# Shaping a nanobody against a blue light sensor protein

The target is a blue light sensor protein from the bacterial family Sphingobacteriaceae, or possibly one domain of it. Its binding site spans several strands, a helical stretch and nearby loops, mixing hydrophobic side chains with polar ones.

Target sequence: MYNLIYISTATNLFTEYELMDLLDASRANNLKHNVTGMLLYAEGTFIQVLEGDLEQVNKVLAKIANDRRHKNIIELASGPVEKRNFPDWSMGFASVNADILKEFEGYVNPVDKDFIKTNNTNAAVVMLKSFAENNKLN

The binder is a 118-residue nanobody, with three variable loops (CDR1, CDR2 and CDR3) on a supporting framework.

Starting sequence: QVQLVESGGGLVQPGGSLRLSCAASGFTFSDYYMTWVRQAPGKGPEWIAVILPNGFRIFTDSTKGRFTISRDNAKNTLYLQMTSLKPEDTALYYCAKFEPGGSGLKYRGPGTQVTVSS

Co-folded model of the target and the binder:
Amino acid sequence: MYNLIYISTATNLFTEYELMDLLDASRANNLKHNVTGMLLYAEGTFIQVLEGDLEQVNKVLAKIANDRRHKNIIELASGPVEKRNFPDWSMGFASVNADILKEFEGYVNPVDKDFIKTNNTNAAVVMLKSFAENNKLN
Amino acid sequence: QVQLVESGGGLVQPGGSLRLSCAASGFTFSDYYMTWVRQAPGKGPEWIAVILPNGFRIFTDSTKGRFTISRDNAKNTLYLQMTSLKPEDTALYYCAKFEPGGSGLKYRGPGTQVTVSS
Repeated sequence: MYNLIYISTATNLFTEYELMDLLDASRANNLKHNVTGMLLYAEGTFIQVLEGDLEQVNKVLAKIANDRRHKNIIELASGPVEKRNFPDWSMGFASVNADILKEFEGYVNPVDKDFIKTNNTNAAVVMLKSFAENNKLN
Repeated sequence: QVQLVESGGGLVQPGGSLRLSCAASGFTFSDYYMTWVRQAPGKGPEWIAVILPNGFRIFTDSTKGRFTISRDNAKNTLYLQMTSLKPEDTALYYCAKFEPGGSGLKYRGPGTQVTVSS
């Protein structure tokens, strides 16, 4: 079992419609490869933890790296892990429609306290929590 | 050519504070992710925090919330505010320009020494 965390910058700000399309497409593709994790978006910044088999994680990351909707992709940490920290792949972004969006599979509202539920000290998990705690995601 | 010059290091007692600065030139500072990295004697480099052009910040757990990264894009300057310093914070501190692809730490300065000792 392997995880990594990367950060990137959107080439243009995403609309809510584009974010929902990204959620649906990424969730379907990542689950097909048994890759889980959490993606956060705020103000043109993407940060994501990916977890799964090393070869499948690298395959998913290669597809992400070729997506022209973002740039400046930097891997912050990677390494072996004992278990999945985000077994139901999800995506978080703030929305005035969050009450409606919570009915969609895979949406998490980053405004909610404790939306990152794991207390693992894994480097990728710590960095994802640091991003959520030290920046306004609304 | 990229140039990064750190300053503000020195000898400080445990519990003290320091503010490190990094003057940047030779690139469009405001476009790039910037980071602070430290290297203690006999250890490998350890990055501490990264700050994005839009001001978003990410920290490792190594400083336990005692350090703050910031930038002044108008002055092409990166800062690290250090508080509650401990002997294990003793290291050579570098600022670095993050580059996409791989490590992201290709360009760094010569570093500034921080020594925490009574």

Residues are numbered sequentially along each chain, without an antibody numbering scheme. Every structure and outcome here comes from computed predictions of the interface, not from measurement. Each round edits the best design so far, called the incumbent, and edits carry forward only when the variant comes out ahead.

## Round 1: P100Y

Q: What happens when P100Y puts an aromatic side chain into CDR3?

A: The variant comes out ahead in the prediction and becomes the incumbent. Binder Pro100 rests against target Asn72, and tyrosine keeps that contact while also reaching target Ile74. Its broad ring probably covers more of this hydrophobic strand residue.

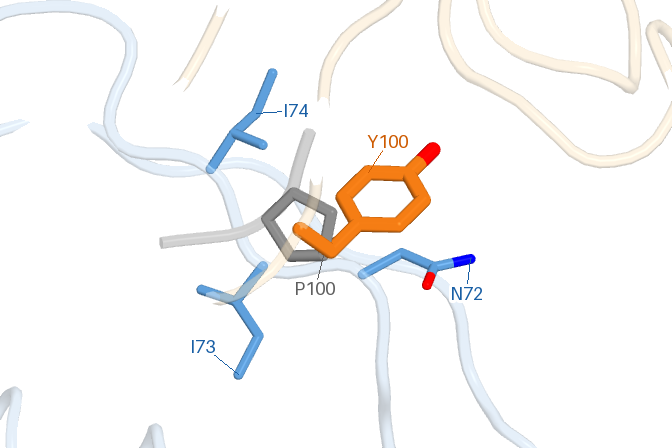
P100Y beside target Asn72, Ile73 and Ile74, with the old side chain in gray, the new one in orange and target residues in blue. In every panel, a dashed line is a polar contact in that particular model; the text goes by what most predictions agree on, which may be fewer bonds.

## Round 2: Y33I

Q: How does Y33I, a swap from ring to branched chain in CDR1, fare?

A: It comes out far behind in the prediction. Binder Tyr33 lies against target Ile7, Asn72 and Ile74, and hydrogen bonds to the Thr9 side chain and the backbones of Thr9 and Asn72. Isoleucine has no hydroxyl and retains only the Ile74 contact. Elsewhere, binder Phe98 picks up target Leu76, while binder Ile58 loses target Ile7.

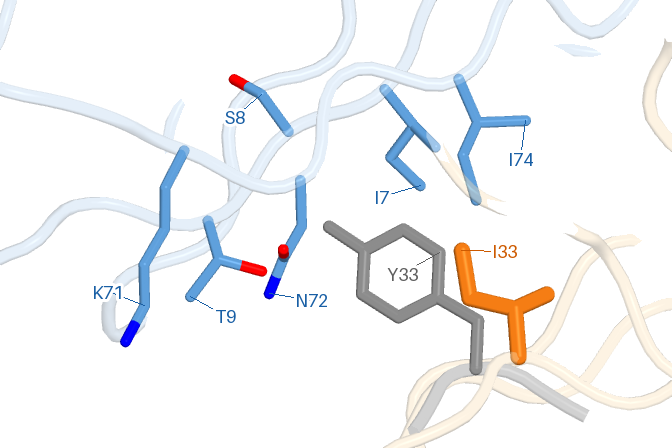
Y33I among target residues including Ile7, Thr9, Asn72 and Ile74.

## Round 3: Y33A

Q: What does Y33A do by trimming the same side chain to a methyl group?

A: This variant also comes out far behind. Alanine only grazes target Ile74, the hydrogen bonds disappear, and the surrounding contacts shift as they do with isoleucine. Both results suggest that the position needs tyrosine's reach and polar tip.

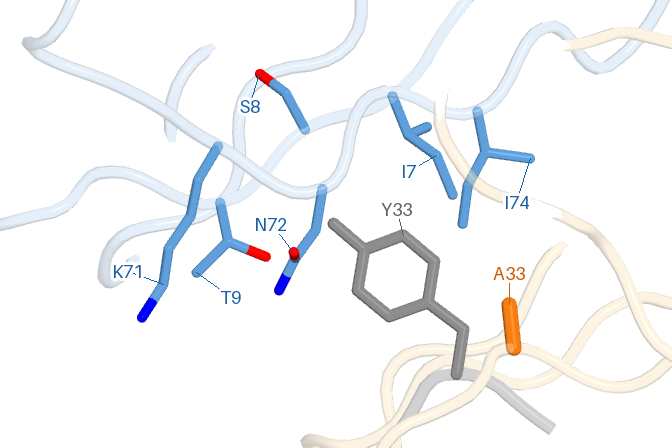
Y33A near target Ile7, Thr9, Asn72 and Ile74.

## Round 4: L52F

Q: How does a larger hydrophobic residue in CDR2, L52F, compare?

A: In the prediction, it comes out behind. Binder Leu52 sits against Ile7 and Thr45 on the target's strands. Phenylalanine keeps both and adds target Phe131, but binder Ile58 loses touch with Ile7. The ring may crowd its neighbours enough to outweigh the added contact.

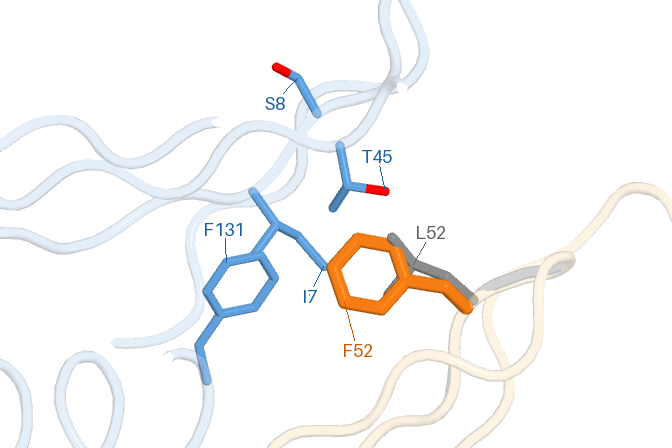
L52F with target Ile7, Ser8, Thr45 and Phe131.

## Round 5: L52Q

Q: What if L52Q makes that position polar?

A: The design comes out far behind, and the prediction cannot place it reliably on the target. With no new contacts to inspect, one plausible reading is that an amide is costly to bury against target Ile7, where leucine offers a nonpolar surface.

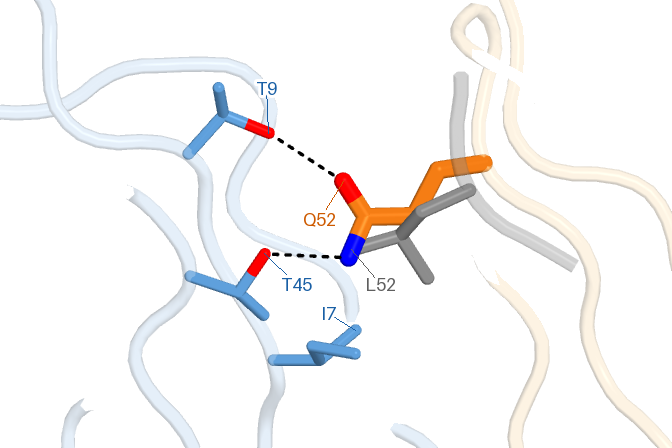
L52Q alongside target Ile7, Thr9 and Thr45.

## Round 6: R57Q

Q: What follows when R57Q removes a positive charge from CDR2?

A: Glutamine comes out behind in the prediction. The hydrogen bond to target Asn135 survives because it uses the binder's backbone. Binder Gln57 now leans on target Asn134, while binder Phe59 gives up its own contact there. Either that exchange or the missing charge could be responsible.

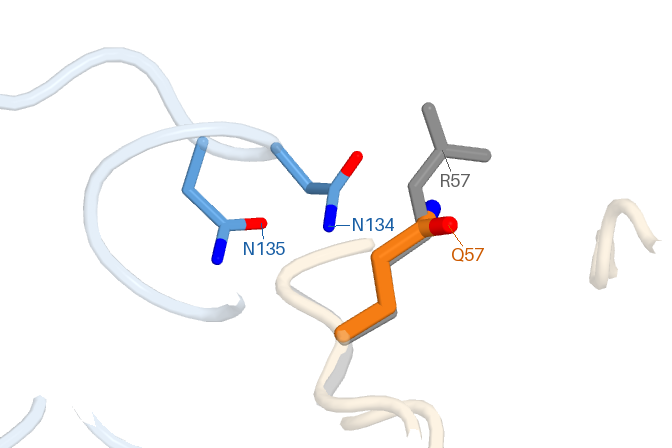
R57Q next to target Asn134 and Asn135.

## Round 7: Y33F, F59R and Y100P

Q: How do Y33F, F59R and Y100P, one edit in each CDR, perform together?

A: They come out far behind, with no dependable binding geometry. Y33F removes the hydroxyl that bonds to target Thr9 and Asn72, F59R replaces the ring beside target Asn134 with a charged chain, and Y100P undoes round 1. Each could hurt, but this round cannot apportion the blame.

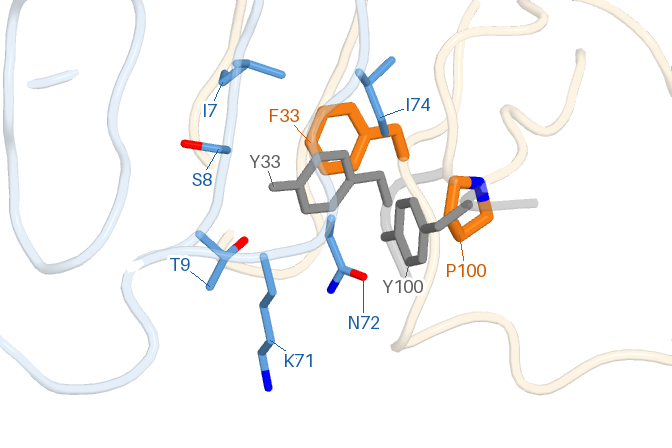
Y33F and Y100P with target Ile7, Thr9, Asn72 and Ile74.

## Round 8: L52I, R57S and F59M

Q: What is the combined effect of L52I, R57S and F59M in CDR2?

A: The trio comes out far behind in the prediction, and its placement is uncertain. The edits move a branch point near target Ile7 and Thr45, shorten and neutralize the residue by target Asn135, and remove the ring by target Asn134. Their individual effects cannot be separated.

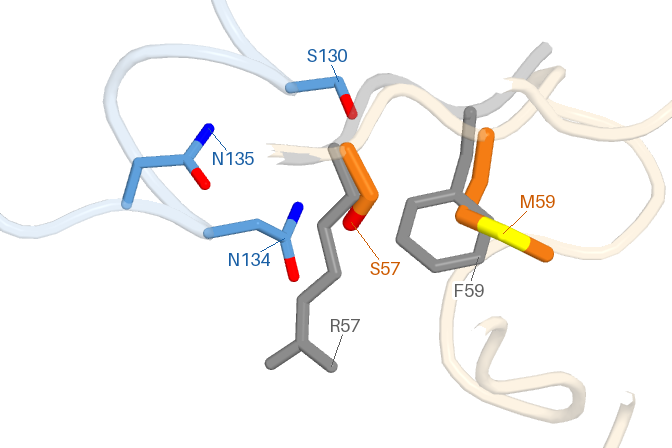
F59M and R57S, overlaid on the incumbent's pose, near target Ser130, Asn134 and Asn135.

## Round 9: F98L

Q: Where does F98L, a smaller hydrophobic residue in CDR3, land?

A: Leucine comes out ahead in the prediction, so F98L joins P100Y in the incumbent. Both the old and new side chains touch target Ile74, and the contacts do not explain the gain.

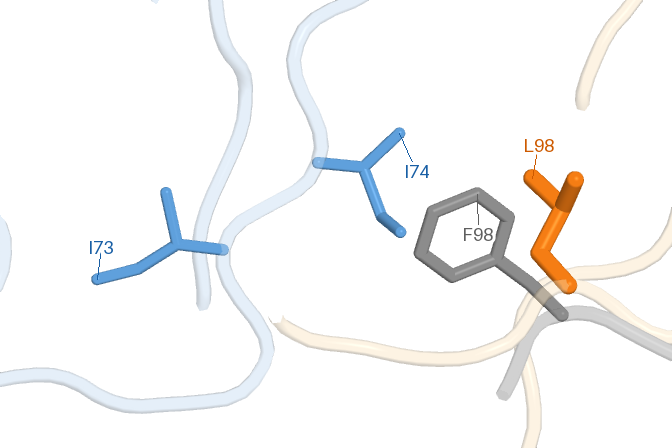
F98L beside target Ile73 and Ile74.

## Round 10: Y100L

Q: What about leucine two residues further along, with Y100L?

A: Here the variant comes out behind. Binder Leu100 still meets target Asn72 but trades Ile74 for Ile73. Binder Gly101 loses its backbone hydrogen bond with target Ile73, although binder Ile58 gains target Ile47. Like proline, leucine misses Ile74, which suggests that reaching it is part of tyrosine's advantage.

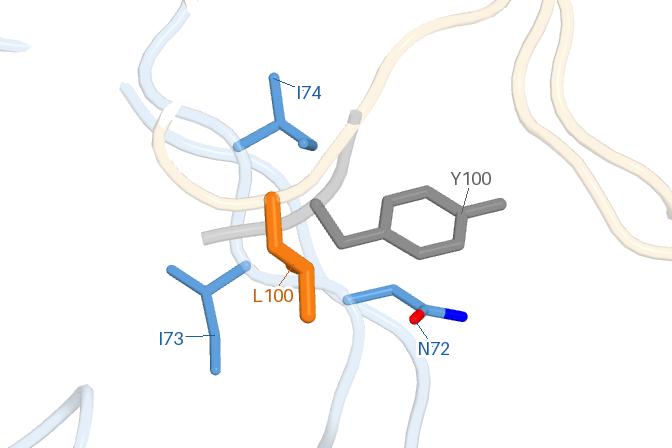
Y100L with target Asn72, Ile73 and Ile74.

## Round 11: G55H, R57K and I58V

Q: How does CDR2 respond to G55H, R57K and I58V at once?

A: Together they come out ahead in the prediction, and all three enter the incumbent. Binder His55 only brushes target Asn135, as glycine does. Binder Lys57 keeps the backbone bond to Asn135 and rests against target Asn134, replacing arginine's hydrogen bond to that residue's backbone.

The shorter binder Val58 stays on the target helix at Met127 and Phe131, exchanging Ile7 for Leu76. Binder Gly101 loses its bond with target Ile73, so that bond appears dispensable. No single edit can be given the credit.

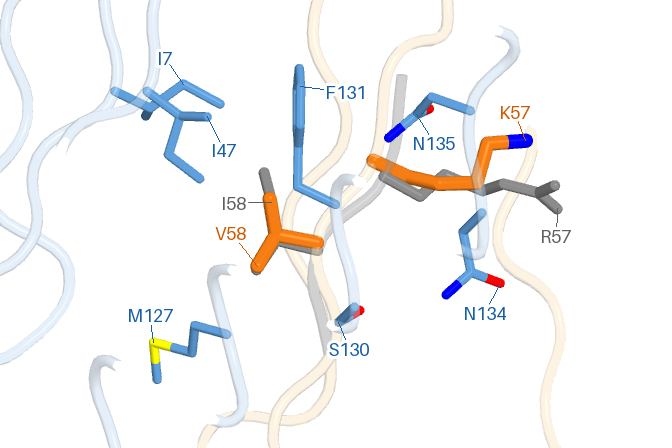
I58V and R57K among target Ile7, Met127, Phe131, Asn134 and Asn135.

## Round 12: V58N

Q: What happens when V58N introduces a polar side chain of similar size?

A: It comes out far behind, without a trustworthy model of the complex. Binder Val58 occupies a hydrophobic patch formed by target Leu76, Met127 and Phe131. Asparagine would probably have to shed water there without finding hydrogen bond partners in return.

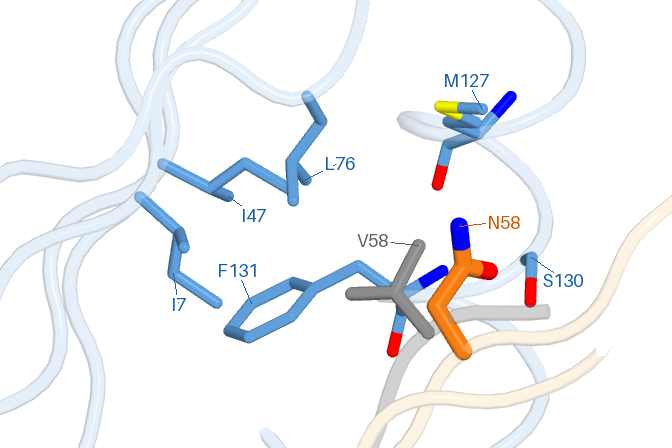
V58N, superimposed on the incumbent's pose, with target Leu76, Met127 and Phe131.

## Round 13: K57R

Q: What does restoring arginine alone, through K57R, change?

A: The two designs come out about level in the prediction, so lysine stays. Arginine keeps the backbone bond to target Asn135 but drops the packing against Asn134. Either positive residue seems to serve, suggesting that the gain in round 11 owes more to G55H, I58V or both.

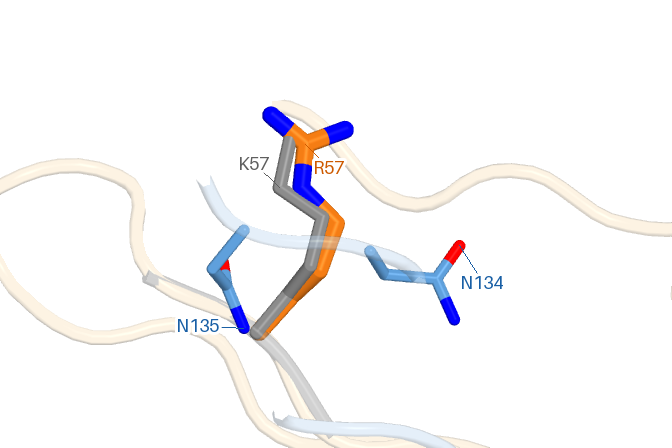
K57R beside target Asn134 and Asn135.

## Round 14: F59Y

Q: How does F59Y, which adds a hydroxyl to a CDR2 ring, compare?

A: The prediction is roughly a tie, and the incumbent keeps Phe59. Both residues lie against target Asn134 and bond through their backbone to target Ser130. The hydroxyl adds no bond to the target, and binder Lys57 loses its Asn134 contact at little apparent cost.

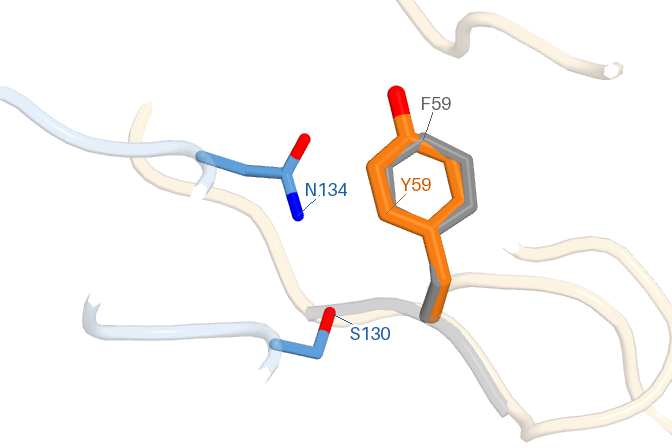
F59Y with target Ser130 and Asn134.

## Round 15: F59R

Q: What does F59R do on its own?

A: Arginine comes out far behind in the prediction. The backbone bond to target Ser130 remains, and a hydrogen bond to Asn134 replaces the ring's packing. A flat aromatic face probably suits this helix surface better than a flexible, charged chain, even one that adds a bond.

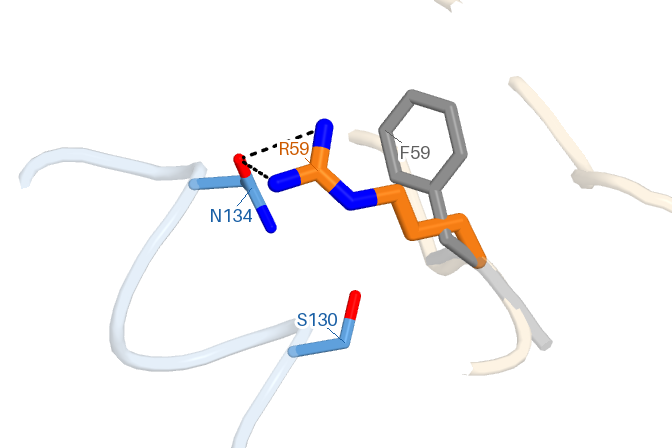
F59R near target Ser130 and Asn134.

## Round 16: N54D

Q: What if N54D turns a CDR2 amide into an acid?

A: The variant comes out far behind. Binder Asn54 hydrogen bonds to target Thr45 and the backbone of Glu43, whereas aspartate hardly meets either. Despite its similar shape, aspartate lacks the amide's hydrogen bond donor, and its negative charge may also be repelled by Glu43.

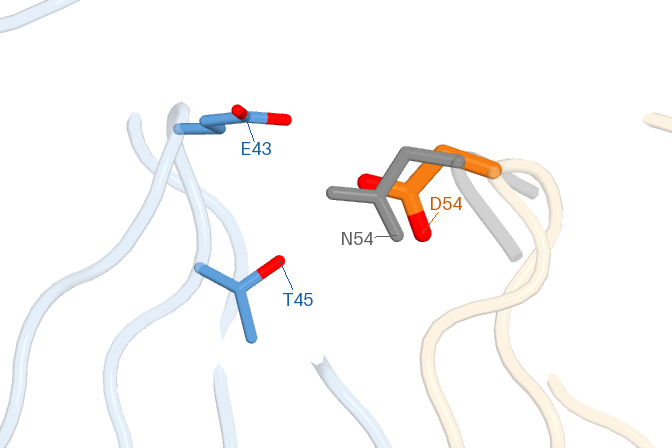
N54D alongside target Glu43 and Thr45.

## Round 17: Y33V

Q: How does Y33V, a compact branched residue in CDR1, fare in this incumbent?

A: In the prediction, valine comes out far behind. It touches target Ile7 and Ile74 but loses the Asn72 packing and all of tyrosine's hydrogen bonds. Binder Val50 gains target Leu76 and binder Gly101 regains its backbone bond with target Ile73, yet these apparently cannot compensate.

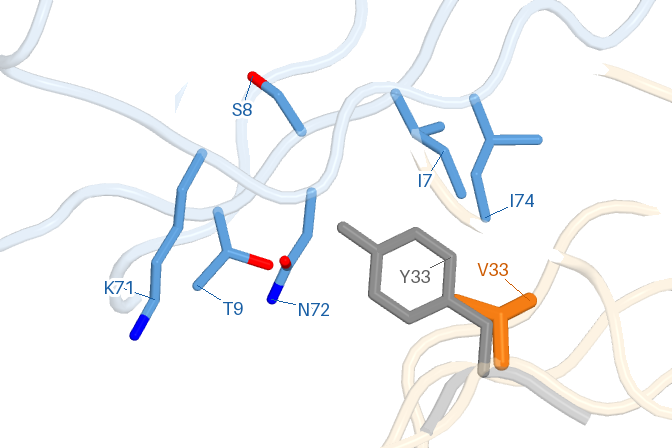
Y33V among target Ile7, Thr9, Asn72 and Ile74.

## Round 18: Y33Q, V50M and K57N

Q: What comes of pairing Y33Q in CDR1 with V50M and K57N in CDR2?

A: The combination comes out far behind, and no reliable arrangement on the target emerges. Glutamine is polar but lacks tyrosine's ring, methionine lengthens a side chain that only skims target Leu76, and asparagine removes the charge near target Asn134. Earlier rounds make Y33Q a likely contributor, though it is not isolated here.

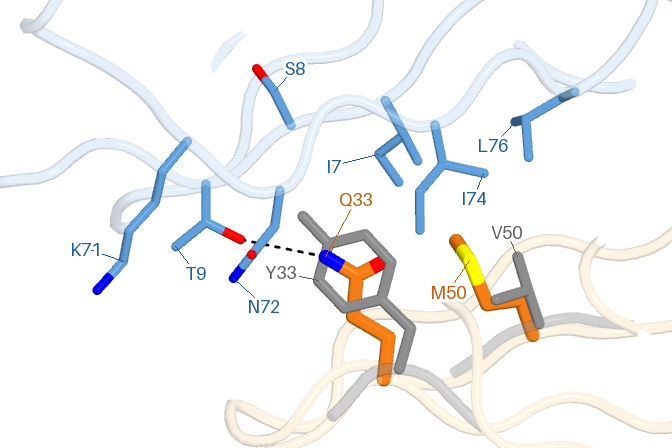
Y33Q and V50M with target Ile7, Thr9, Asn72, Ile74 and Leu76.

## The best design

The incumbent from round 11 ranks highest, carrying G55H, R57K, I58V, F98L and P100Y. It comes out far ahead of the starting design in the prediction, and its interface is modelled with confidence.

Final sequence: QVQLVESGGGLVQPGGSLRLSCAASGFTFSDYYMTWVRQAPGKGPEWIAVILPNHFKVFTDSTKGRFTISRDNAKNTLYLQMTSLKPEDTALYYCAKLEYGGSGLKYRGPGTQVTVSS

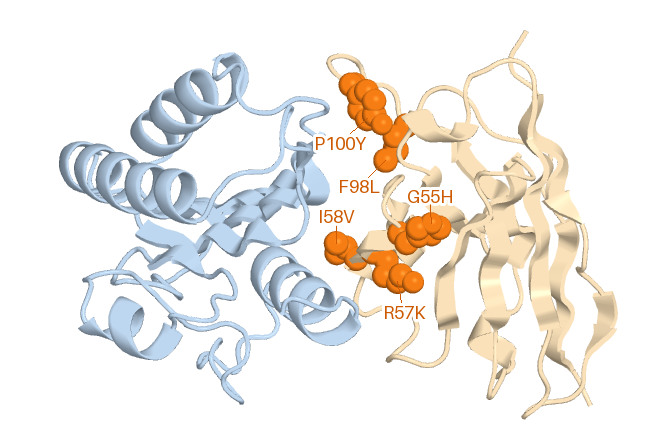
The whole final complex, with the target in pale blue, the binder in pale orange and side chains that differ from the start as orange spheres.

## What this target wants from a binder

Around target Thr9, Asn72 and Ile74, the predictions favor tyrosine at binder positions 33 and 100. Tyr33 combines packing with hydrogen bonds, while Tyr100 spans Asn72 and Ile74. Nearby, leucine is preferred to phenylalanine at position 98.

In CDR2, they favor modest hydrophobic side chains: Leu52 against target Ile7 and Thr45, and Val58 against target Leu76, Met127 and Phe131. They also favor a neutral amide at binder position 54, lysine or arginine at 57, and phenylalanine or tyrosine at 59. Binder Phe56 and framework residues Trp47, Thr60 and Asp61 complete the modelled interface, but no round tests them.

The predictions argue against smaller replacements for binder Tyr33, polar residues at 52 or 58, phenylalanine at 52, aspartate at 54 and arginine at 59. Across this site, they favor matching each side chain's size and polarity to its patch of the target over simply adding contacts.